# Mutating an antibody Fv against YodB

## The starting design

The binder is an antibody Fv, and its target is YodB, a helix-turn-helix transcriptional regulator from Pirellulaceae.

Target sequence: MSPNENRSDCPVASALDLLGDRWTLLIVRDIVLGQRFAYTEIGADEGIATNVLSNRLERLVCAEVIEQFQHPTDKRRRAYLPTEKGISLVRVLVELLVWGDAHTSATSGAEFAAAIRKDRETMIAHLEAKARQSVEEFHNQQ

Starting design: VH: EVKLEESGGGLVQPGGSLKLSCAASGFKLSKYYMSWVRQTPDKRLELVAATYDLINYQYYPDSVKGRFTISRDRAKNTLYLQMSSLKSEDTAMYYCTRPSRTNSFTIEYWGQGTLVTVSA VL: DIVMTQSQKFMSTSVGDRVTVTCKASQNIDDELAWYQQKPGQSPKGLIYSATNRESGVPDRFIGSGSGTDFTLTISNVQSGDLAEYFCQQNDPLRFTFGAGTKLELK

Here is the predicted structure of the unmutated complex.
């Protein structure tokens, strides 16, 4: 597969090579913001086909955005936890949420967008801390 | 059409427990900021729990923190309020609520309420 | 928490009168204030959002005003159907609080 010589090496373009489809950032949202670590919980509200979900999870694992572990209550299943690289995407999700609330016909989450606008940095820090705490709690149960 | 229907209220002794249910129809609970608001016999209104499931957010005021737990069942589209260590001050009509998405979080939908009475 | 104070618990009025319900916040809340109407045996119903904007279907005789800490709901040309309890609410999106209510009664 030949690289696209006309595509820029801009960091935005590089980030989209990983994140730039309909599903990947929703998967990250569910894991990082929603603390949905089980395969069956991830993307459940979005209608993602299982082959697409599995593919995107594998790509995110390979990129070290998330990490795969054995599920704590069912050893035959996998759990997916955010890395620190994955948690750094909280800011990206927050900005996307605020932009989507202001500029699209989105039907929910307006309360949360308003809270972010009131004190963006405090909300981001809270969401990052909550994600880190949830990862710690998962590991303490293993 | 959006509907909220509370149930599970009743008479309970101090120190007891009770679990309230709110069956939602016409929308998915997981996509909305949802809350429980109670009205005491002197008509005072008080937020007692809130949740936004997409980001695993919960809020409780100090008056109930540690005693009340908001939760939901996604398959049944039902919101719950688990109440424990109940006190006479918890006697109230309990409403399940959903705010307006466009009108600065004014509560647009209220259920009919379910009465909780805590009495020795 | 932000304390919302409605200093009058009861107000007496007559049909056709003008009445003003007051609400004071313990700190600046800009325009983040709502008013609710509750008739006997019913759940509360939204009237005013963002201090001054009427909800859909609310008559023009309901006028919200104020900003910062001092807010009013003015009801002109009072009708018998307006005899209800009125609550203010600051609606901080993370934690909202209510005033204690003001009951509007016939003289």
């Amino acid at each position: 597969m030949s690289p696209n010589e006309n595509r820029s090496d801009c960091p935005v373009a590089s980030a989209l090579d990983l994140l730039g489809d309909r599903w990947t950032l929703l998967i990250v949202r569910d894991i990082v913001l929603g603390q949905r670590f089980a395969y069956t919980e991830i993307g459940a509200d979005e209608g993602i086909a299982t082959n697409v979900l599995s593919n995107r999870l594998e790509r995110l694992v390979c990129a070290e955005v998330i990490e795969q572990f054995q599920h704590p209550t069912d050893k035959r299943r996998r759990a997916y936890l955010p890395t620190e690289k994955g948690i750094s995407l909280v800011r990206v999700l927050v900005e996307l949420l605020v932009w989507g609330d202001a500029h699209t016909s989105a039907t929910s989450g307006a309360e949360f967008a308003a809270a972010i606008r009131k004190d963006r940095e405090t909300m981001i820090a809270h969401l990052e801390a909550k994600a880190r705490q949830s990862v710690e709690e998962f590991h303490n149960q293993q | 059409e959006v509907k909220l229907e509370e149930s599970g209220g009743g008479l309970v002794q101090p120190g007891g427990s009770l679990k309230l249910s709110c069956a939602a129809s016409g929308f998915k609970l997981s996509k909305y900021y949802m809350s429980w608001v109670r009205q005491t016999p002197d008509k005072r209104l008080e937020l007692v729990a809130a949740t936004y499931d997409l980001i695993n957010y919960q809020y409780y005021p100090d008056s109930v923190k540690g005693r009340f737990t908001i939760s939901r069942d996604r398959a049944k589209n039902t919101l719950y309020l688990q109440m424990s260590s109940l006190k006479s001050e918890d006697t109230a009509m309990y409403y399940c609520t959903r705010p307006s998405r466009t009108n600065s979080f004014t509560i647009e939908y209220w259920g009919q309420g379910t009465l909780v009475t805590v009495s020795a | 928490d932000i304390v919302m104070t409605q200093s009058q618990k009861f107000m007496s009025t007559s049909v056709g009168d003008r009445v003003t319900v007051t609400c004071k916040a313990s700190q600046n809340i800009d325009d983040e204030l709502a008013w609710y109407q509750q008739k006997p045996g019913q759940s509360p119903k939204g009237l005013i959002y963002s201090a001054t904007n009427r909800e859909s279907g609310v008559p023009d005789r309901f006028i919200g005003s104020g900003s910062g800490t001092d807010f009013t709901l003015t009801i002109s040309n009072v009708q018998s159907g307006d005899l209800a309890e009125y609550f203010c609410q600051q609606n901080d999106p993370l934690r909202f609080t209510f005033g204690a209510g003001t009951k509007l009664e016939l003289k």

All structures and outcomes here are computed, with no experimental confirmation. Numbering is sequential along each chain. Binder residues are labelled heavy or light, and unlabelled residues belong to the target.

Heavy CDR-H2 packs on the target's L33, G34, G109 and F112. Heavy D53 forms a salt bridge with R36 but also lies near the like-charged D45. CDR-H3 meets the T107 loop and the helix after it, at A110, E111 and A114. CDR-L3 rests on the same helix, where light E32 pairs with K118.

Each mutant is compared with the baseline, the best design so far.

## Heavy Y52V+Y57K

In CDR-H2, heavy Y52 packs on G109 and F112 and hydrogen-bonds to the G109 backbone, while heavy Y57 only grazes K130. The mutant's predicted affinity falls sharply.

No reliable pose emerges. Valine may be too short to replace the ring, and lysine may repel K130, but the two effects cannot be separated.

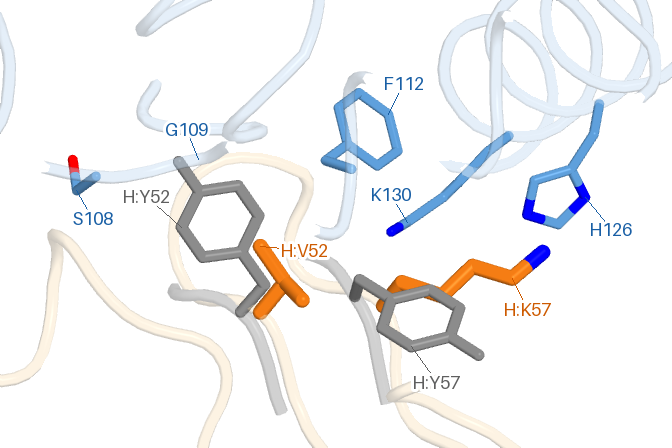
Heavy Y52V+Y57K overlaid on the earlier pose near G109, F112 and K130, with old side chains gray, new ones orange and target residues blue. These views use one predicted model apiece and draw its polar contacts as dashes; a bond that most other predictions lack is treated as absent in the text.

## Heavy S104G

Heavy S104, in CDR-H3, has no lasting contact with the target. Given glycine here, the binder is predicted to bind better, and this mutant becomes the baseline.

Glycine makes no steady contact either, so contacts do not explain the gain. Its backbone freedom may help the loop settle.

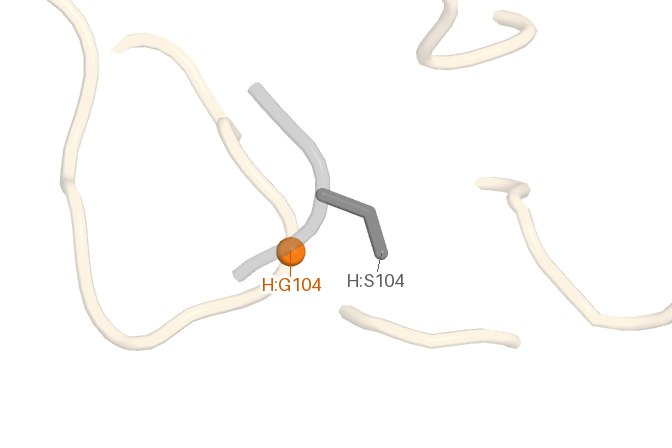
Heavy S104G, with no target residue near enough to draw.

## Heavy F105N

Heavy F105, also in CDR-H3, lies against A110, E111 and A114. The F105N mutation compromises predicted affinity.

Asparagine merely brushes A110, and elsewhere heavy Y52 loses F112. A polar amide probably suits this alanine-rich surface poorly.

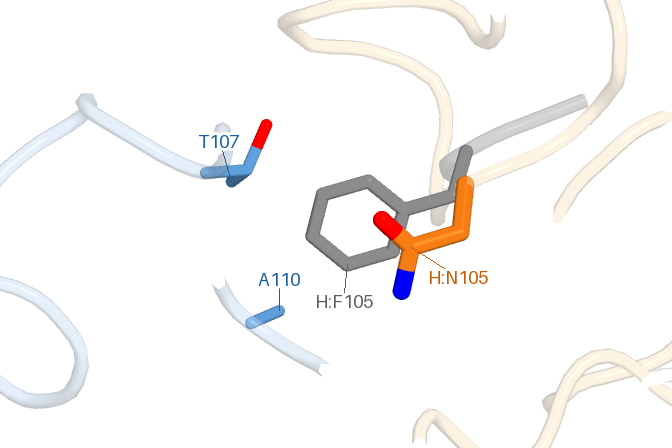
Heavy F105N near T107 and A110, with the old binder overlaid on the new pose.

## Heavy I55P+R101Y

Heavy I55 in CDR-H2 packs on L33 and F112, and its backbone hydrogen-bonds to K130. Heavy R101 in CDR-H3 lies against T107 and S108, bonding to the T107 backbone. With I55P+R101Y, modelled binding comes out stronger than the baseline's, and both mutations are carried forward.

Proline keeps L33 and F112 and adds L127, while tyrosine packs on T107 and E111 and hydrogen-bonds to E111. Heavy N56 gains a backbone-to-backbone bond with L33, and heavy Q58 now bonds to K130. Proline may hold CDR-H2 in a favorable shape, though either mutation could supply the gain.

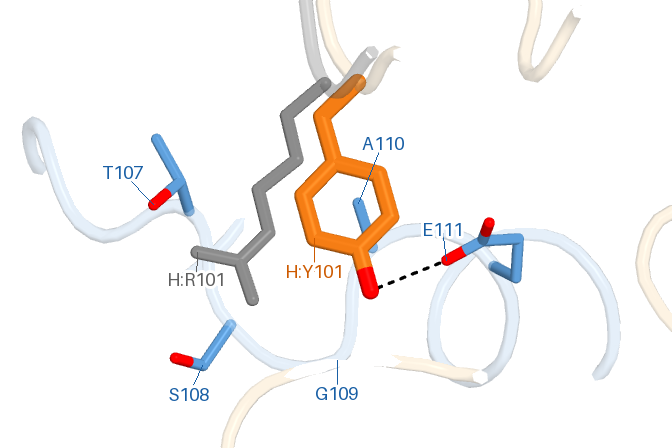
Heavy R101Y beside target residues T107 to E111.

## Heavy P55V

Heavy P55 sits in the hydrophobic patch of L33, F112 and L127. P55V yields what is predicted to be a looser binder.

Valine keeps L33 and F112 but misses L127. The backbone bond from heavy N56 to L33 also goes, and new CDR-H1 bonds to D45 do not compensate. Both side chains are nonpolar, so proline's advantage plausibly lies in constraining the backbone.

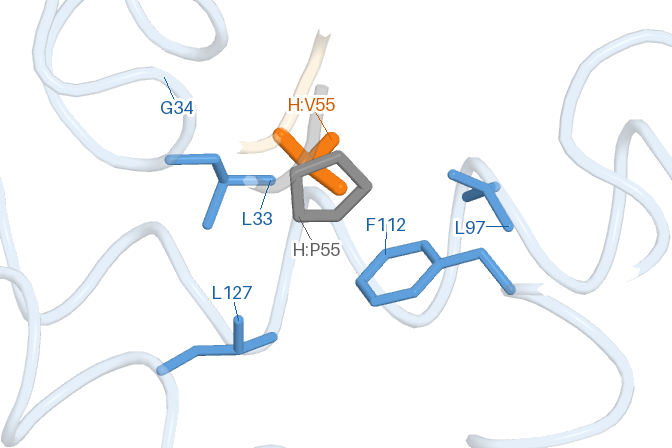
Heavy P55V among L33, F112 and L127.

## Heavy F105V

The ring of heavy F105 still covers A110, E111 and A114. Versus the baseline, F105V is expected to bind about equally well, and the baseline stays.

Valine has no steady target contact, so the ring's packing appears dispensable here. The earlier loss with asparagine may reflect its polarity more than its size, although the baselines differ.

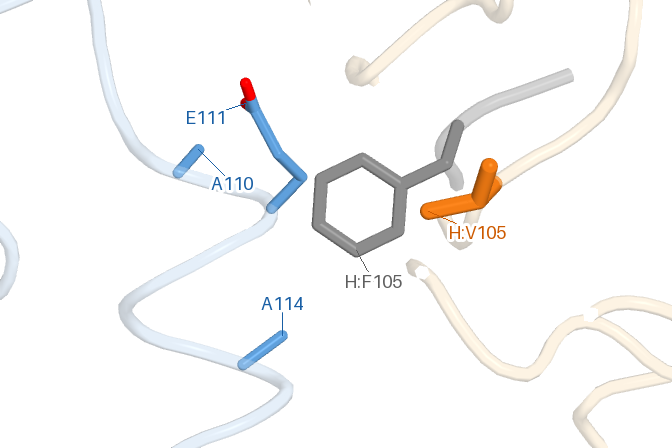
Heavy F105V facing A110, E111 and A114.

## Light L94Q

Light L94, in CDR-L3, packs on E111, F112 and A115. The L94Q mutant's computed affinity decreases.

Glutamine keeps A115 and reaches M123 but leaves E111 and F112. It forms no hydrogen bond to the target, so it probably gives up hydrophobic packing for little return.

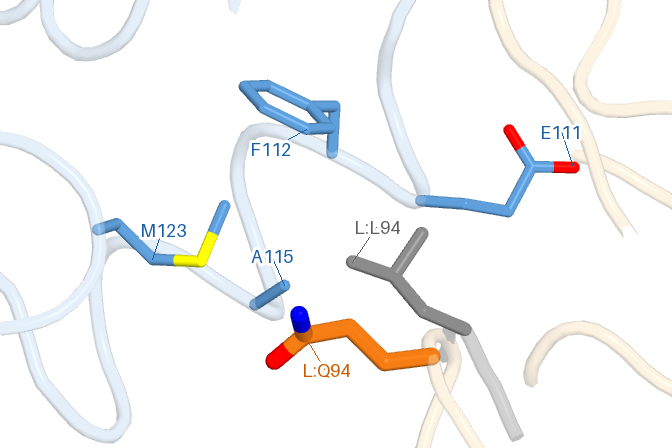
Light L94Q with E111, F112, A115 and M123.

## Heavy Y101H

Heavy Y101 packs on T107 and E111 and hydrogen-bonds to E111. Given histidine instead, the binder is expected to bind better, and this mutant becomes the baseline.

Histidine hydrogen-bonds to E111 and to both the side chain and backbone of T107. Heavy Y33 also regains its starting contact with E111. The compact ring, with two nitrogens able to hydrogen-bond, seems well matched to this polar junction of loop and helix.

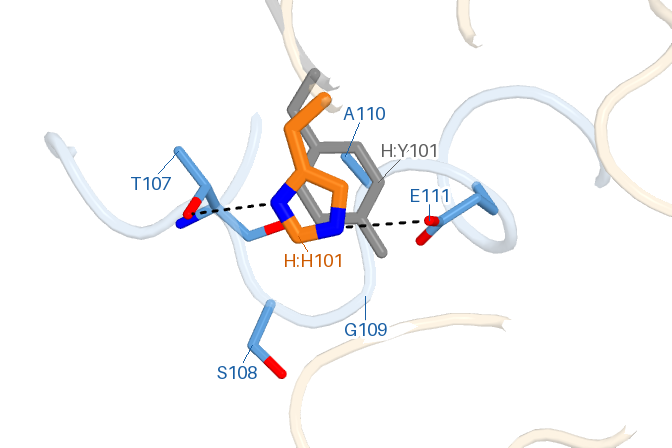
Heavy Y101H beside target residues T107 to E111.

## Heavy H101Y+I107L

Heavy H101 bridges the target's T107 and E111, whereas heavy I107, later in CDR-H3, has no stable target contact. The paired mutations severely compromise predicted affinity.

The mutant has no dependable pose. Since the previous baseline docked with tyrosine at heavy 101, suspicion falls on heavy I107L, which may disturb the loop's internal support.

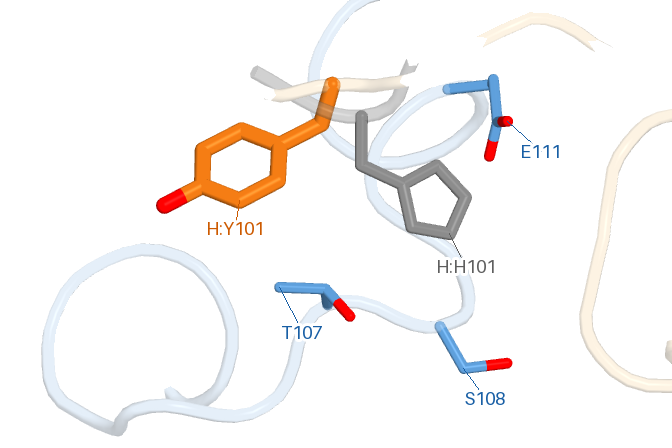
Heavy H101Y overlaid on the earlier pose near the target's T107, S108 and E111.

## Heavy Y33F

Heavy Y33, in CDR-H1, packs on E111. With Y33F, modelled binding comes out about equal to the baseline's, and the mutation is not kept.

Phenylalanine makes the same contact, suggesting that the tyrosine hydroxyl contributes little.

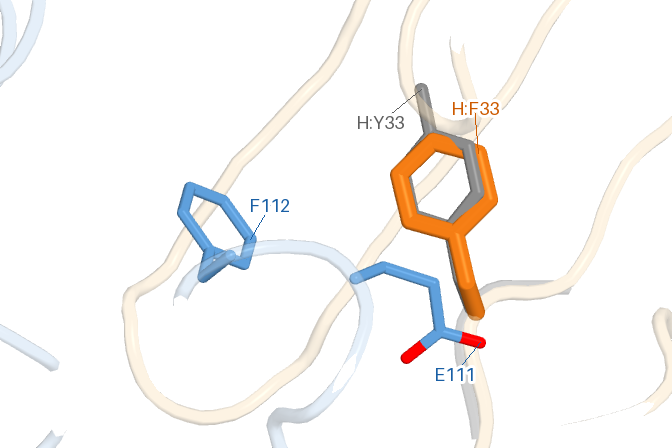
Heavy Y33F next to E111 and F112.

## Heavy Y33S+Y52F

Heavy Y33 rests on E111, while heavy Y52 packs on G109 and F112 and hydrogen-bonds to S108 and the G109 backbone. Y33S+Y52F yields a binder predicted to be roughly equivalent to the baseline, which stays.

Serine forms hydrogen bonds to E111, and phenylalanine keeps the packing but loses both of tyrosine's bonds. Either those bonds matter little or the new ones offset them.

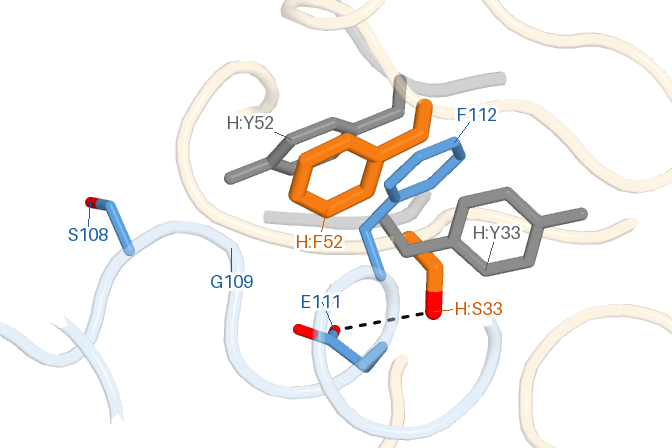
Heavy Y33S+Y52F around S108, G109, E111 and F112.

## Heavy F105W + light L94Y

Heavy F105 touches A110, E111 and A114, and light L94 touches F112 and A115. Versus the baseline, the double mutant is expected to bind far worse.

Tryptophan loses A114, tyrosine keeps leucine's partners, and light P93 comes away from E111. These modest changes do not explain so large a drop. Two bulkier side chains may crowd the same helix, but neither is tested alone.

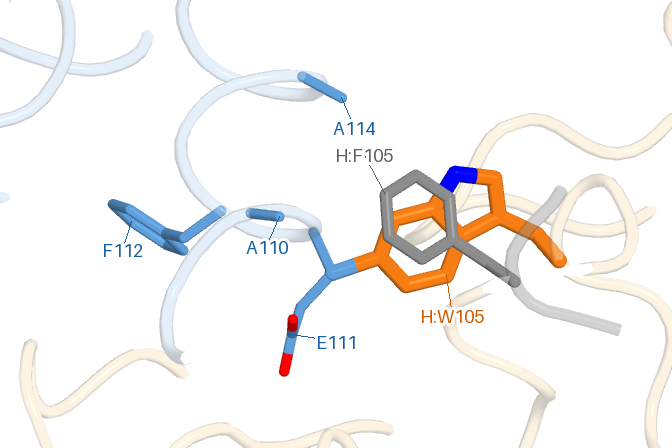
Heavy F105W against A110, E111, F112 and A114.

## Heavy L54Y+Y57N

In CDR-H2, heavy L54 packs on R29, D30 and R36, and heavy Y57 now packs on F112 and H126. The mutant's predicted affinity drops steeply.

No trustworthy pose is found. Tyrosine may be too large for leucine's site, asparagine may fail to replace the aromatic packing, or both.

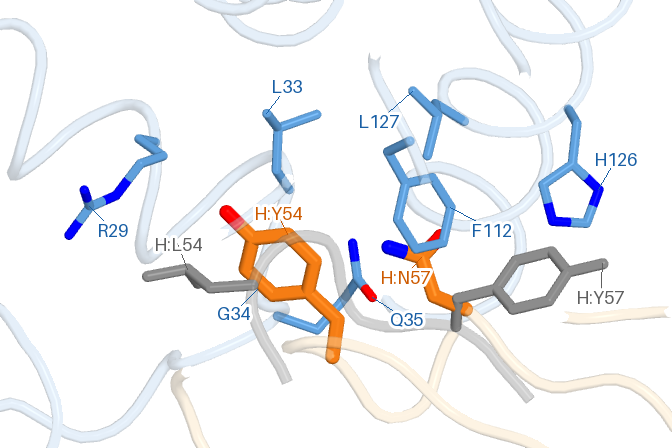
Heavy L54Y+Y57N overlaid on the earlier pose near R29, L33, F112 and H126.

## Heavy Y52F+H101Y

Heavy Y52 hydrogen-bonds to S108 and G109, and heavy H101 to T107 and E111. Given Y52F+H101Y, the binder is predicted to bind about as well as before, so the baseline stays.

All those bonds vanish, yet phenylalanine still packs on G109 and F112, and tyrosine on T107 and A110. Heavy R74, in the framework, gains a salt bridge with D45, which may compensate. Histidine's edge over tyrosine may therefore depend on its surroundings.

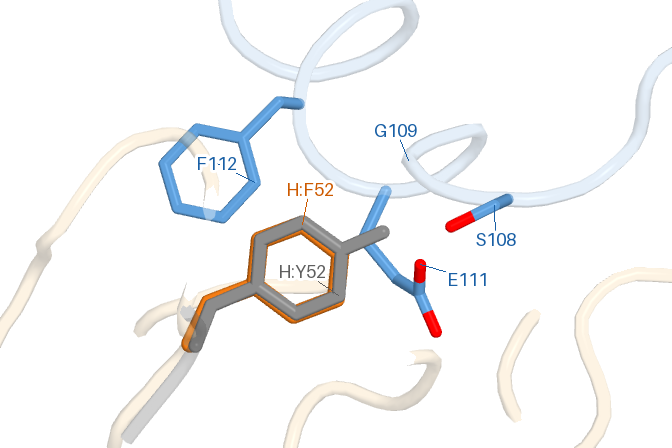
Heavy Y52F beside S108, G109, E111 and F112.

## Heavy K31L+L54W

Heavy K31 in CDR-H1 makes only glancing contact with S108, and heavy L54 lies against R29, D30 and R36. The two mutations greatly compromise predicted affinity.

The new leucine's backbone bonds to S108 and tryptophan keeps the same three partners, while heavy Y52 loses its bond to S108. The contacts hardly account for the loss. Both mutants with a large ring at heavy 54 fare badly, hinting at limited room, but each carries a second mutation.

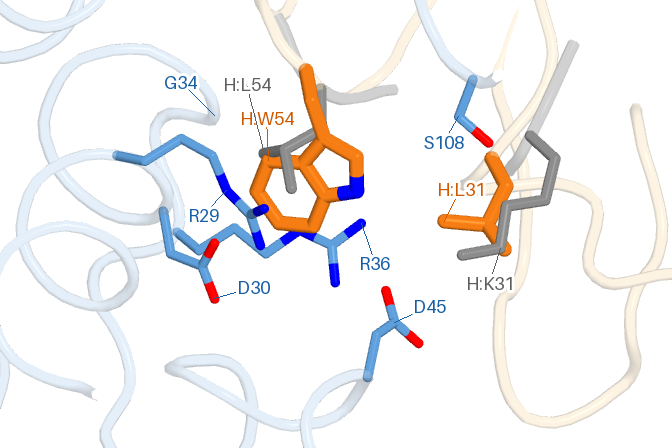
Heavy K31L+L54W near R29, D30, R36 and S108.

## The final design

The best design carries heavy I55P+R101H+S104G. It has a confidently modelled interface and is predicted to bind far better than the starting design.

Final design: VH: EVKLEESGGGLVQPGGSLKLSCAASGFKLSKYYMSWVRQTPDKRLELVAATYDLPNYQYYPDSVKGRFTISRDRAKNTLYLQMSSLKSEDTAMYYCTRPSHTNGFTIEYWGQGTLVTVSA VL: DIVMTQSQKFMSTSVGDRVTVTCKASQNIDDELAWYQQKPGQSPKGLIYSATNRESGVPDRFIGSGSGTDFTLTISNVQSGDLAEYFCQQNDPLRFTFGAGTKLELK

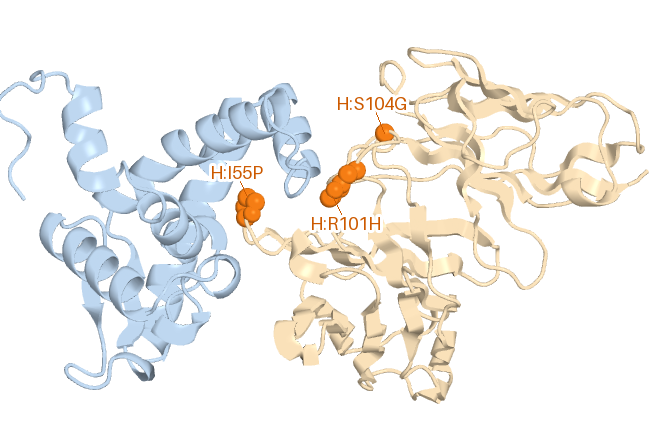
The final complex, with the target pale blue, the binder pale orange and side chains that differ from the start as orange spheres.

## What this target wants from a binder

The predictions favor an interface built around CDR-H2 and the hydrophobic patch at L33 and F112. Proline is preferred to valine at heavy 55, where it finally packs on L33, L97 and F112. Around it they favor an aromatic ring at heavy 52, with the hydroxyl apparently optional, leucine at heavy 54 and tyrosine at heavy 57, though evidence for these three comes from paired mutations. The salt bridges from heavy D53 to R36 and light E32 to K118 persist, but their value is untested.

In CDR-H3, the predictions favor histidine at heavy 101 for bonding to T107 and E111, with tyrosine workable, and glycine at heavy 104. Along the adjoining helix, they favor nonpolar side chains of moderate size: phenylalanine or valine at heavy 105 and leucine at light 94. Heavy 33 appears tolerant.

They argue against polar amides at heavy 105 and light 94, against enlarging both together, and more tentatively against large rings at heavy 54. Heavy I107 seems best left alone, even though it makes no steady contact with the target.